# Designing a minibinder for a Streptomyces MafI family immunity protein

Target, a MafI family immunity protein (possibly one domain of it): MAALLGDSPLASEAVITDVRDLLSHGEEALAFDTMCSWIYEDALPLTRQFHARLVALASEMETPTSVQRLDELLGD

Starting binder: SPERYEDPEFAEKLRRILARFAERLPPEEAERAKAAFEELGARDLVELLRAPFERILEVAERLLERRRAQ

All structures and outcomes here are computed, not measured, so real binding may differ.

## Step 1: F10M

Problem: The starting binder is the first parent, meaning the best design so far. What does F10M in its helix 2 do?

Solution: The modelled interaction gets weaker. F10 lies against target H25 and E27, whereas methionine reaches only H25, suggesting that a broad ring covers this patch better. Binder R50 gains contact with target D33, but the mutation is dropped.

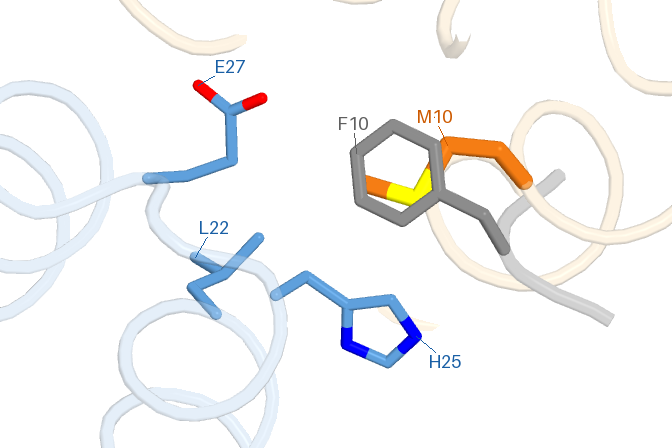
F10M beside target L22, H25 and E27, with the old side chain gray, the new one orange and target residues blue. Here and below, any dashes link polar atoms that lie close in one sampled model; a bond that most other predictions lack is treated as absent in the text.

## Step 2: R20I and V46R

Problem: How does the binder fare with R20I in helix 2 and V46R in helix 4?

Solution: It is far less likely to bind, by the model, which cannot place it reliably. R20 touches target A14 and W38 and forms a salt bridge with D18, impossible for isoleucine. V46R puts a charge where valine meets the target's nonpolar L30. Either could be responsible.

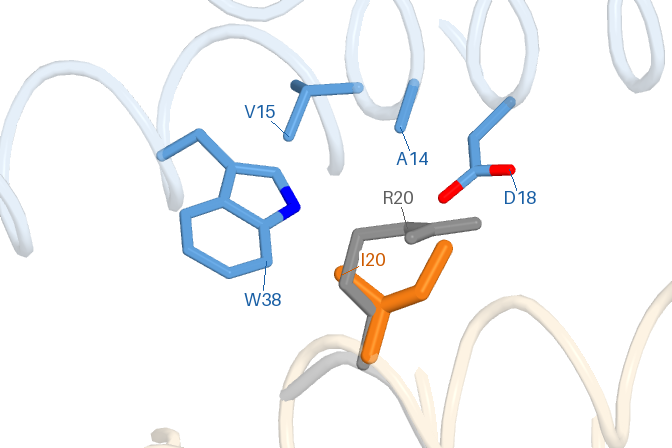
R20I laid onto the parent's pose, near target A14, D18 and W38.

## Step 3: F21Y

Problem: What follows from adding a hydroxyl in helix 2 with F21Y?

Solution: The prediction is essentially unchanged, so the parent stays. Phenylalanine contacts target T34, S37 and W38, while tyrosine keeps only W38. The other two contacts appear dispensable.

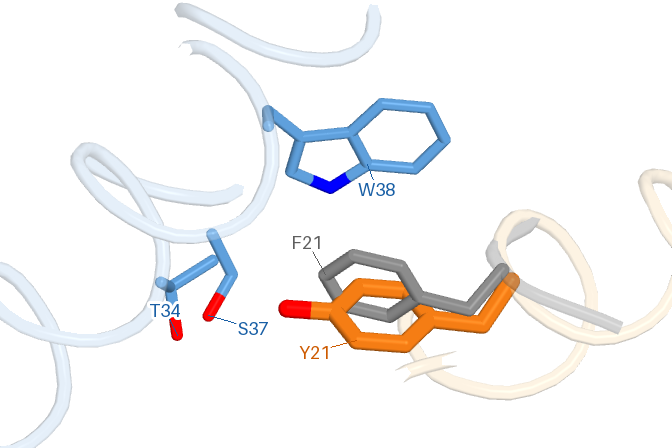
F21Y beside target T34, S37 and W38.

## Step 4: L14R and F53I

Problem: What happens with L14R in helix 2 and F53I in the loop after helix 4?

Solution: The predicted loss is large, and no dependable binding arrangement emerges. L14 only grazes target L22 and L30, a greasy setting for arginine. F53 rests against target W38 and E41, which isoleucine may cover poorly. The two effects cannot be separated.

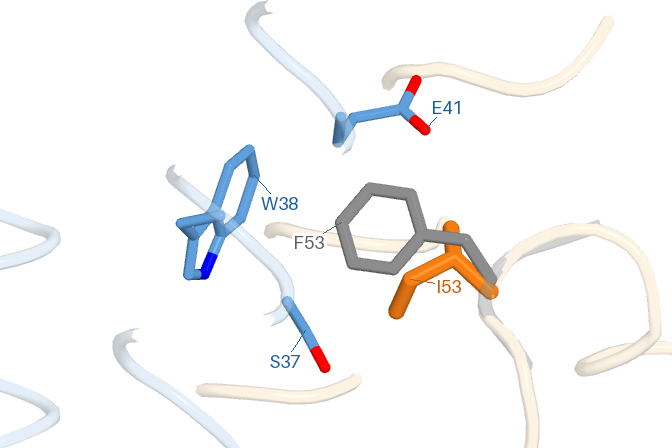
F53I superimposed on the parent's pose, near target S37, W38 and E41.

## Step 5: F10Y and I17T

Problem: F10Y and I17T each add a hydroxyl to helix 2. How does the pair compare with the parent?

Solution: It comes out behind in the prediction. Y10 retains target H25 and E27 and adds a hydrogen bond to E27. T17 hydrogen-bonds to target D18 but loses isoleucine's contact with L22. That lost nonpolar packing may outweigh the new bonds, though neither mutation is tested alone.

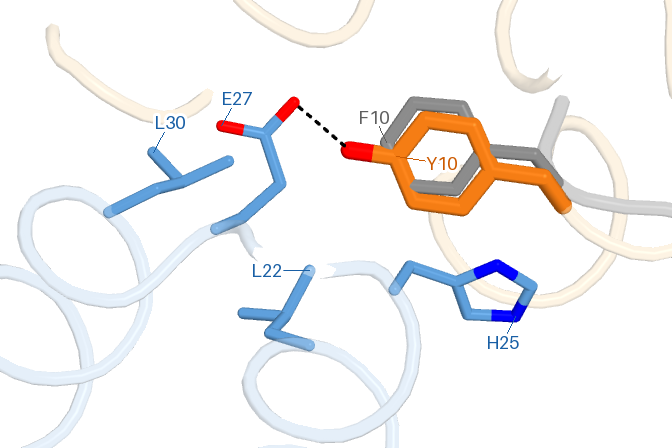
F10Y with target L22, H25, E27 and L30.

## Step 6: F10L and R20L

Problem: What do two leucines in helix 2, F10L and R20L, do?

Solution: They are predicted to destabilize the complex greatly, leaving the binder's position uncertain. The ring against target H25 and E27 disappears along with the charge that pairs with D18, and both losses may contribute.

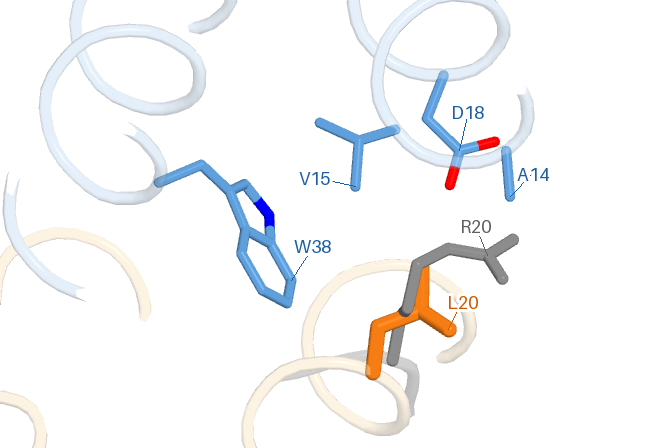
R20L near target A14, D18 and W38.

## Step 7: R20M and F53V

Problem: What is the effect of R20M in helix 2 with F53V in the loop?

Solution: The variant falls far behind in the prediction, with no trustworthy placement. Methionine resembles arginine's stalk but cannot form the salt bridge with target D18. Valine offers target W38 and E41 much less surface than phenylalanine. Blame cannot be assigned to either alone.

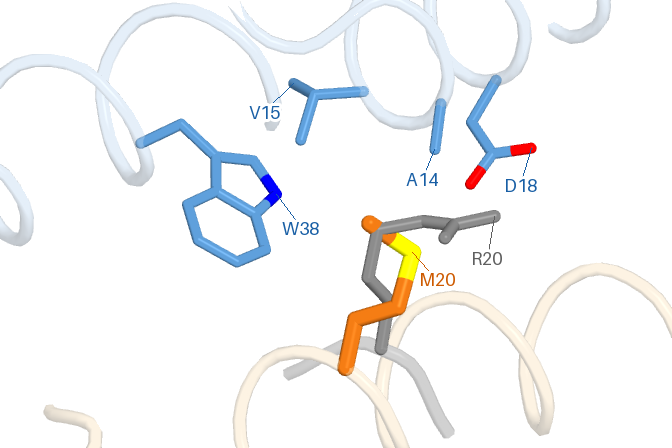
R20M near target A14, D18 and W38.

## Step 8: I17Y

Problem: How does the larger side chain of I17Y fare in helix 2?

Solution: The result is a predicted loss. Tyrosine keeps target D18 and L22 and adds a hydrogen bond to D21, but binder R24 loses its salt bridge with target E41. The bulky ring may shift the helix enough to disturb that pairing.

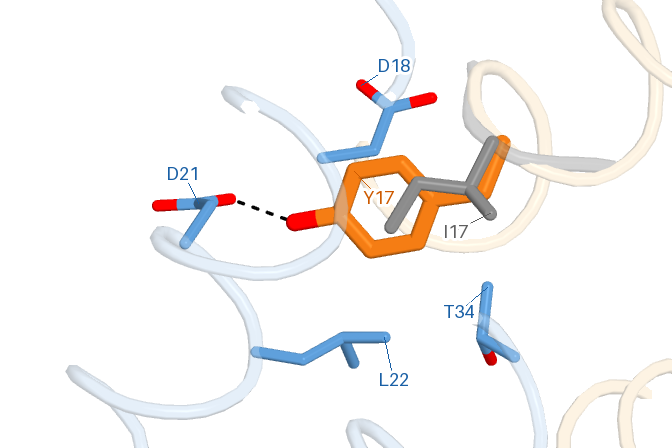
I17Y among target D18, D21, L22 and T34.

## Step 9: E9A and K13A

Problem: What happens when E9A and K13A remove two charges from helix 2?

Solution: The binder is far more likely to bind, by the model, and becomes the new parent. E9 has no persistent target contact, while K13 touches target D21 and hydrogen-bonds to H25. Both alanines merely brush H25, and A13 also brushes D21. These contacts do not explain the gain. Alanine's preference for helices, or one less negative charge near an acidic target, might help, but neither mutation can be credited alone.

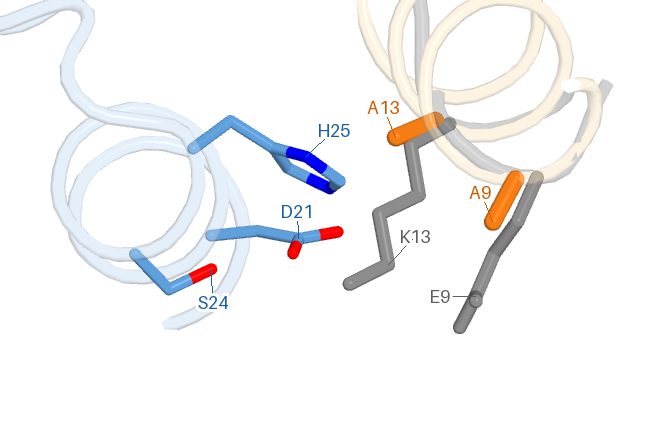
K13A and E9A near target D21, S24 and H25.

## Step 10: E54P

Problem: What does E54P do in the binder's loop?

Solution: The modelled interaction holds about level. Neither glutamate nor proline maintains contact with the target, and the loop seems to tolerate the stiffer residue. The parent keeps E54.

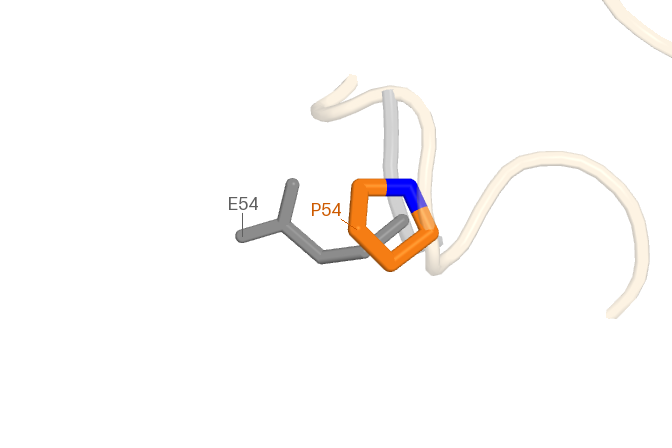
E54P, with no target residue close enough to draw.

## Step 11: F21V

Problem: How does shrinking a helix 2 side chain with F21V affect the complex?

Solution: The modelled interaction gets stronger, and V21 is carried forward. Valine gives up target T34 and S37 but keeps W38. Meanwhile, binder R24 gains packing against target E41, and binder F53 reaches target S37. Removing the ring plausibly lets these neighbours settle closer.

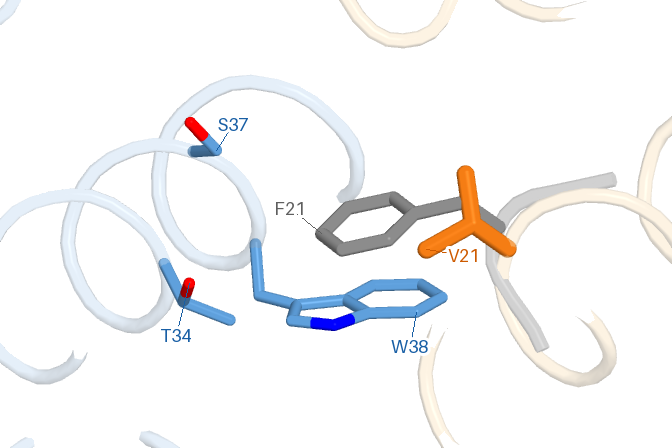
F21V beside target T34, S37 and W38.

## Step 12: R62S

Problem: What follows from R62S in helix 5?

Solution: The prediction hardly moves. Neither residue has a lasting target contact, so this charge seems unimportant to the interface. The parent is retained.

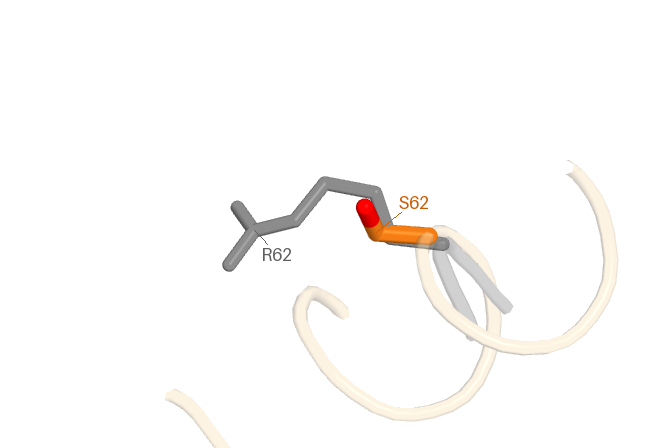
R62S, with no target residue near enough to show.

## Step 13: I17L and R24K

Problem: How do I17L and R24K, both in helix 2, compare with the parent?

Solution: They bring a large predicted loss. L17 keeps target D18 and L22 and adds T34, while binder R20 gains target V15. K24 still touches target E41 and pairs with D42, but loses arginine's W38 contact and E41 salt bridge. Arginine's broad tip probably spans the two acids better, although I17L may share responsibility.

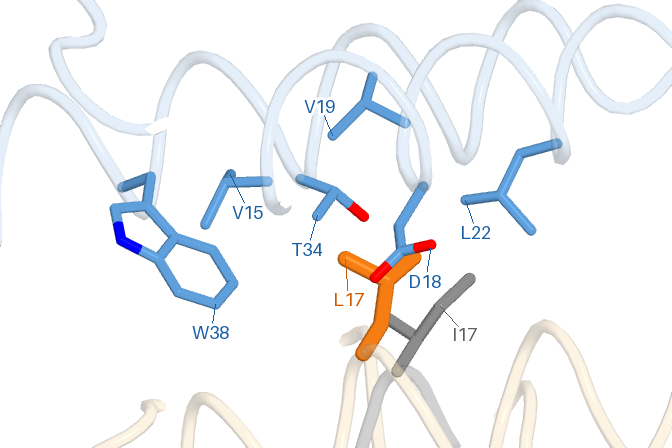
I17L among target V15, D18, L22, T34 and W38.

## Step 14: F10L and R20V

Problem: What do F10L and R20V do to helix 2 of the current parent?

Solution: Binding becomes far less likely in the model, which finds no convincing fit. F10's ring against target H25 and E27 is gone, as are R20's reach to A14 and salt bridge with D18. Every R20 replacement fares this way, suggesting the arginine matters, but each comes with a second mutation.

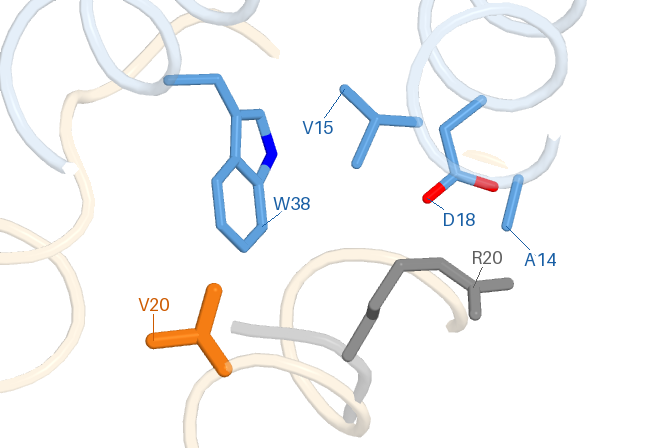
R20V overlaid on the parent's pose, near target A14, D18 and W38.

## Step 15: R50Q

Problem: What is the effect of R50Q in helix 4?

Solution: It is predicted to destabilize the complex severely, and the binder's placement becomes unreliable. R50's only steady contact is target L30, which hardly explains so large a change. Its positive charge may complement nearby target D33, though the parent shows no salt bridge there.

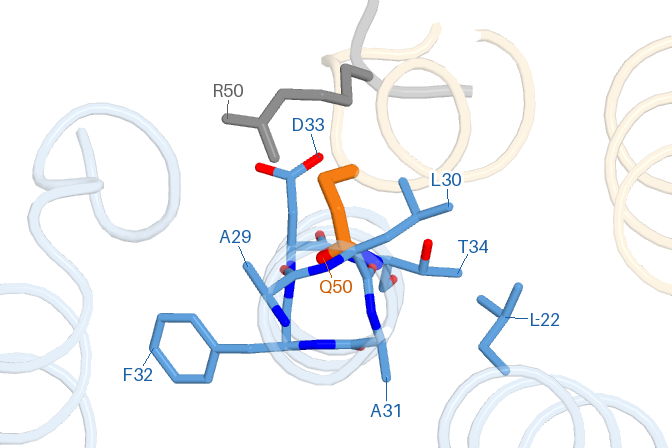
R50Q laid onto the parent's pose, near target L22, L30, D33 and T34.

## Step 16: V21I

Problem: What does one extra carbon in helix 2, V21I, do?

Solution: The two designs are about even in the prediction, so valine stays. Both residues touch target W38. Binder R24 trades packing against target E41 for a hydrogen bond to its backbone, and binder L49 gains target L22. Either branched side chain seems to fit.

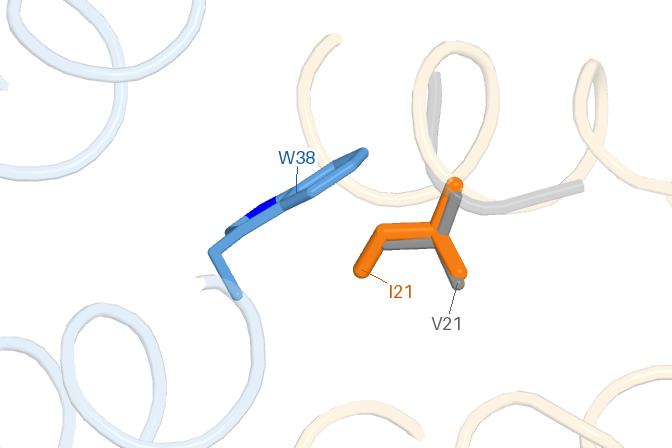
V21I beside target W38.

## Step 17: A13H and R24N

Problem: How does the binder fare with A13H and R24N in helix 2?

Solution: The modelled interaction gets much weaker. H13 meets target D21 more fully than alanine but no longer brushes H25. N24 hydrogen-bonds to target E41, losing W38 and the salt bridges with E41 and D42. Binder R4 and Y5 gain contacts with target H25 and E27, respectively. As in step 13, losing R24 is a plausible cause, but it is not isolated.

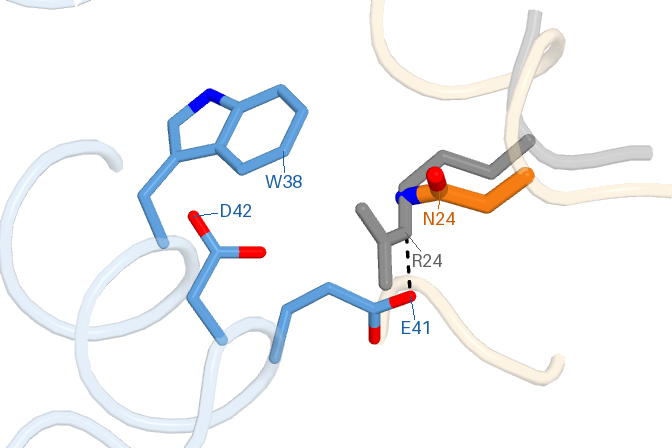
R24N beside target W38, E41 and D42.

## Step 18: A11S and A19G

Problem: What happens when A11S and A19G replace two helix 2 alanines?

Solution: There is no clear predicted gain or loss. Neither position steadily contacts the target before or after, which may explain the tolerance for residues less suited to helices. The parent stays.

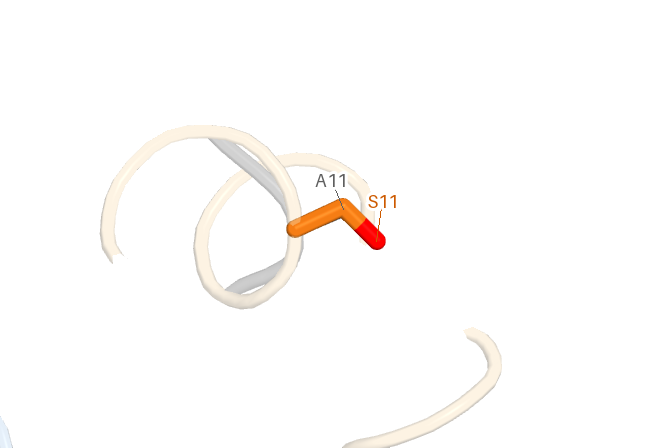
A11S, with no target residue within drawing range.

## Step 19: L49H

Problem: What does L49H do in helix 4?

Solution: It comes out far behind in the prediction and is dropped. Histidine keeps leucine's contact with target L30 and adds a hydrogen bond to T34. Partly burying a polar ring beside L30 probably costs more than that bond returns.

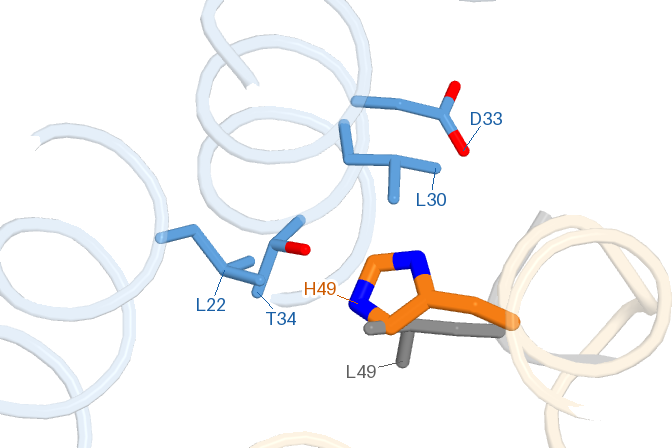
L49H among target L22, L30, D33 and T34.

## What this target wants from a binder

The best design comes from step 11 and carries E9A, K13A and F21V. It is far ahead of the start in the prediction, with a confidently modelled interface.

Final binder: SPERYEDPAFAEALRRILARVAERLPPEEAERAKAAFEELGARDLVELLRAPFERILEVAERLLERRRAQ

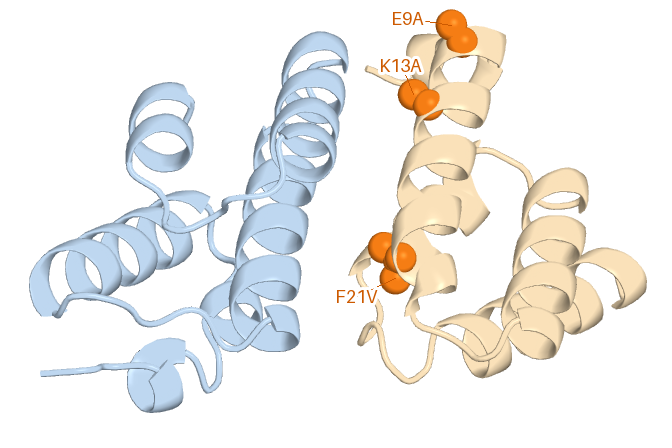
The final complex, with the target pale blue, the binder pale orange and side chains that differ from the start as orange spheres.

The predictions favor arginines facing the target's acids. Binder R20 pairs with target D18, and R24 with E41 and D42 while lying against W38. Binder R4 and R16 also pair with target E27 and D21, respectively, though neither is mutated. R50 is worth keeping beside target L30, since glutamine there is a large predicted loss.

They also favor well-fitted nonpolar side chains: binder F10 against target H25 and E27, I17 against L22, V46 and L49 against L30, and F53 against S37, W38 and E41. Binder position 21 does best with valine or isoleucine beside target W38, and positions 9 and 13 do well as a pair of alanines.

The predictions argue against removing the interface arginines or shrinking F10 and F53, although the evidence for R20, R24 and F53 comes only from paired mutations. They also discourage tyrosine at binder position 17 and histidine at 49, where a new hydrogen bond accompanies a weaker modelled interaction.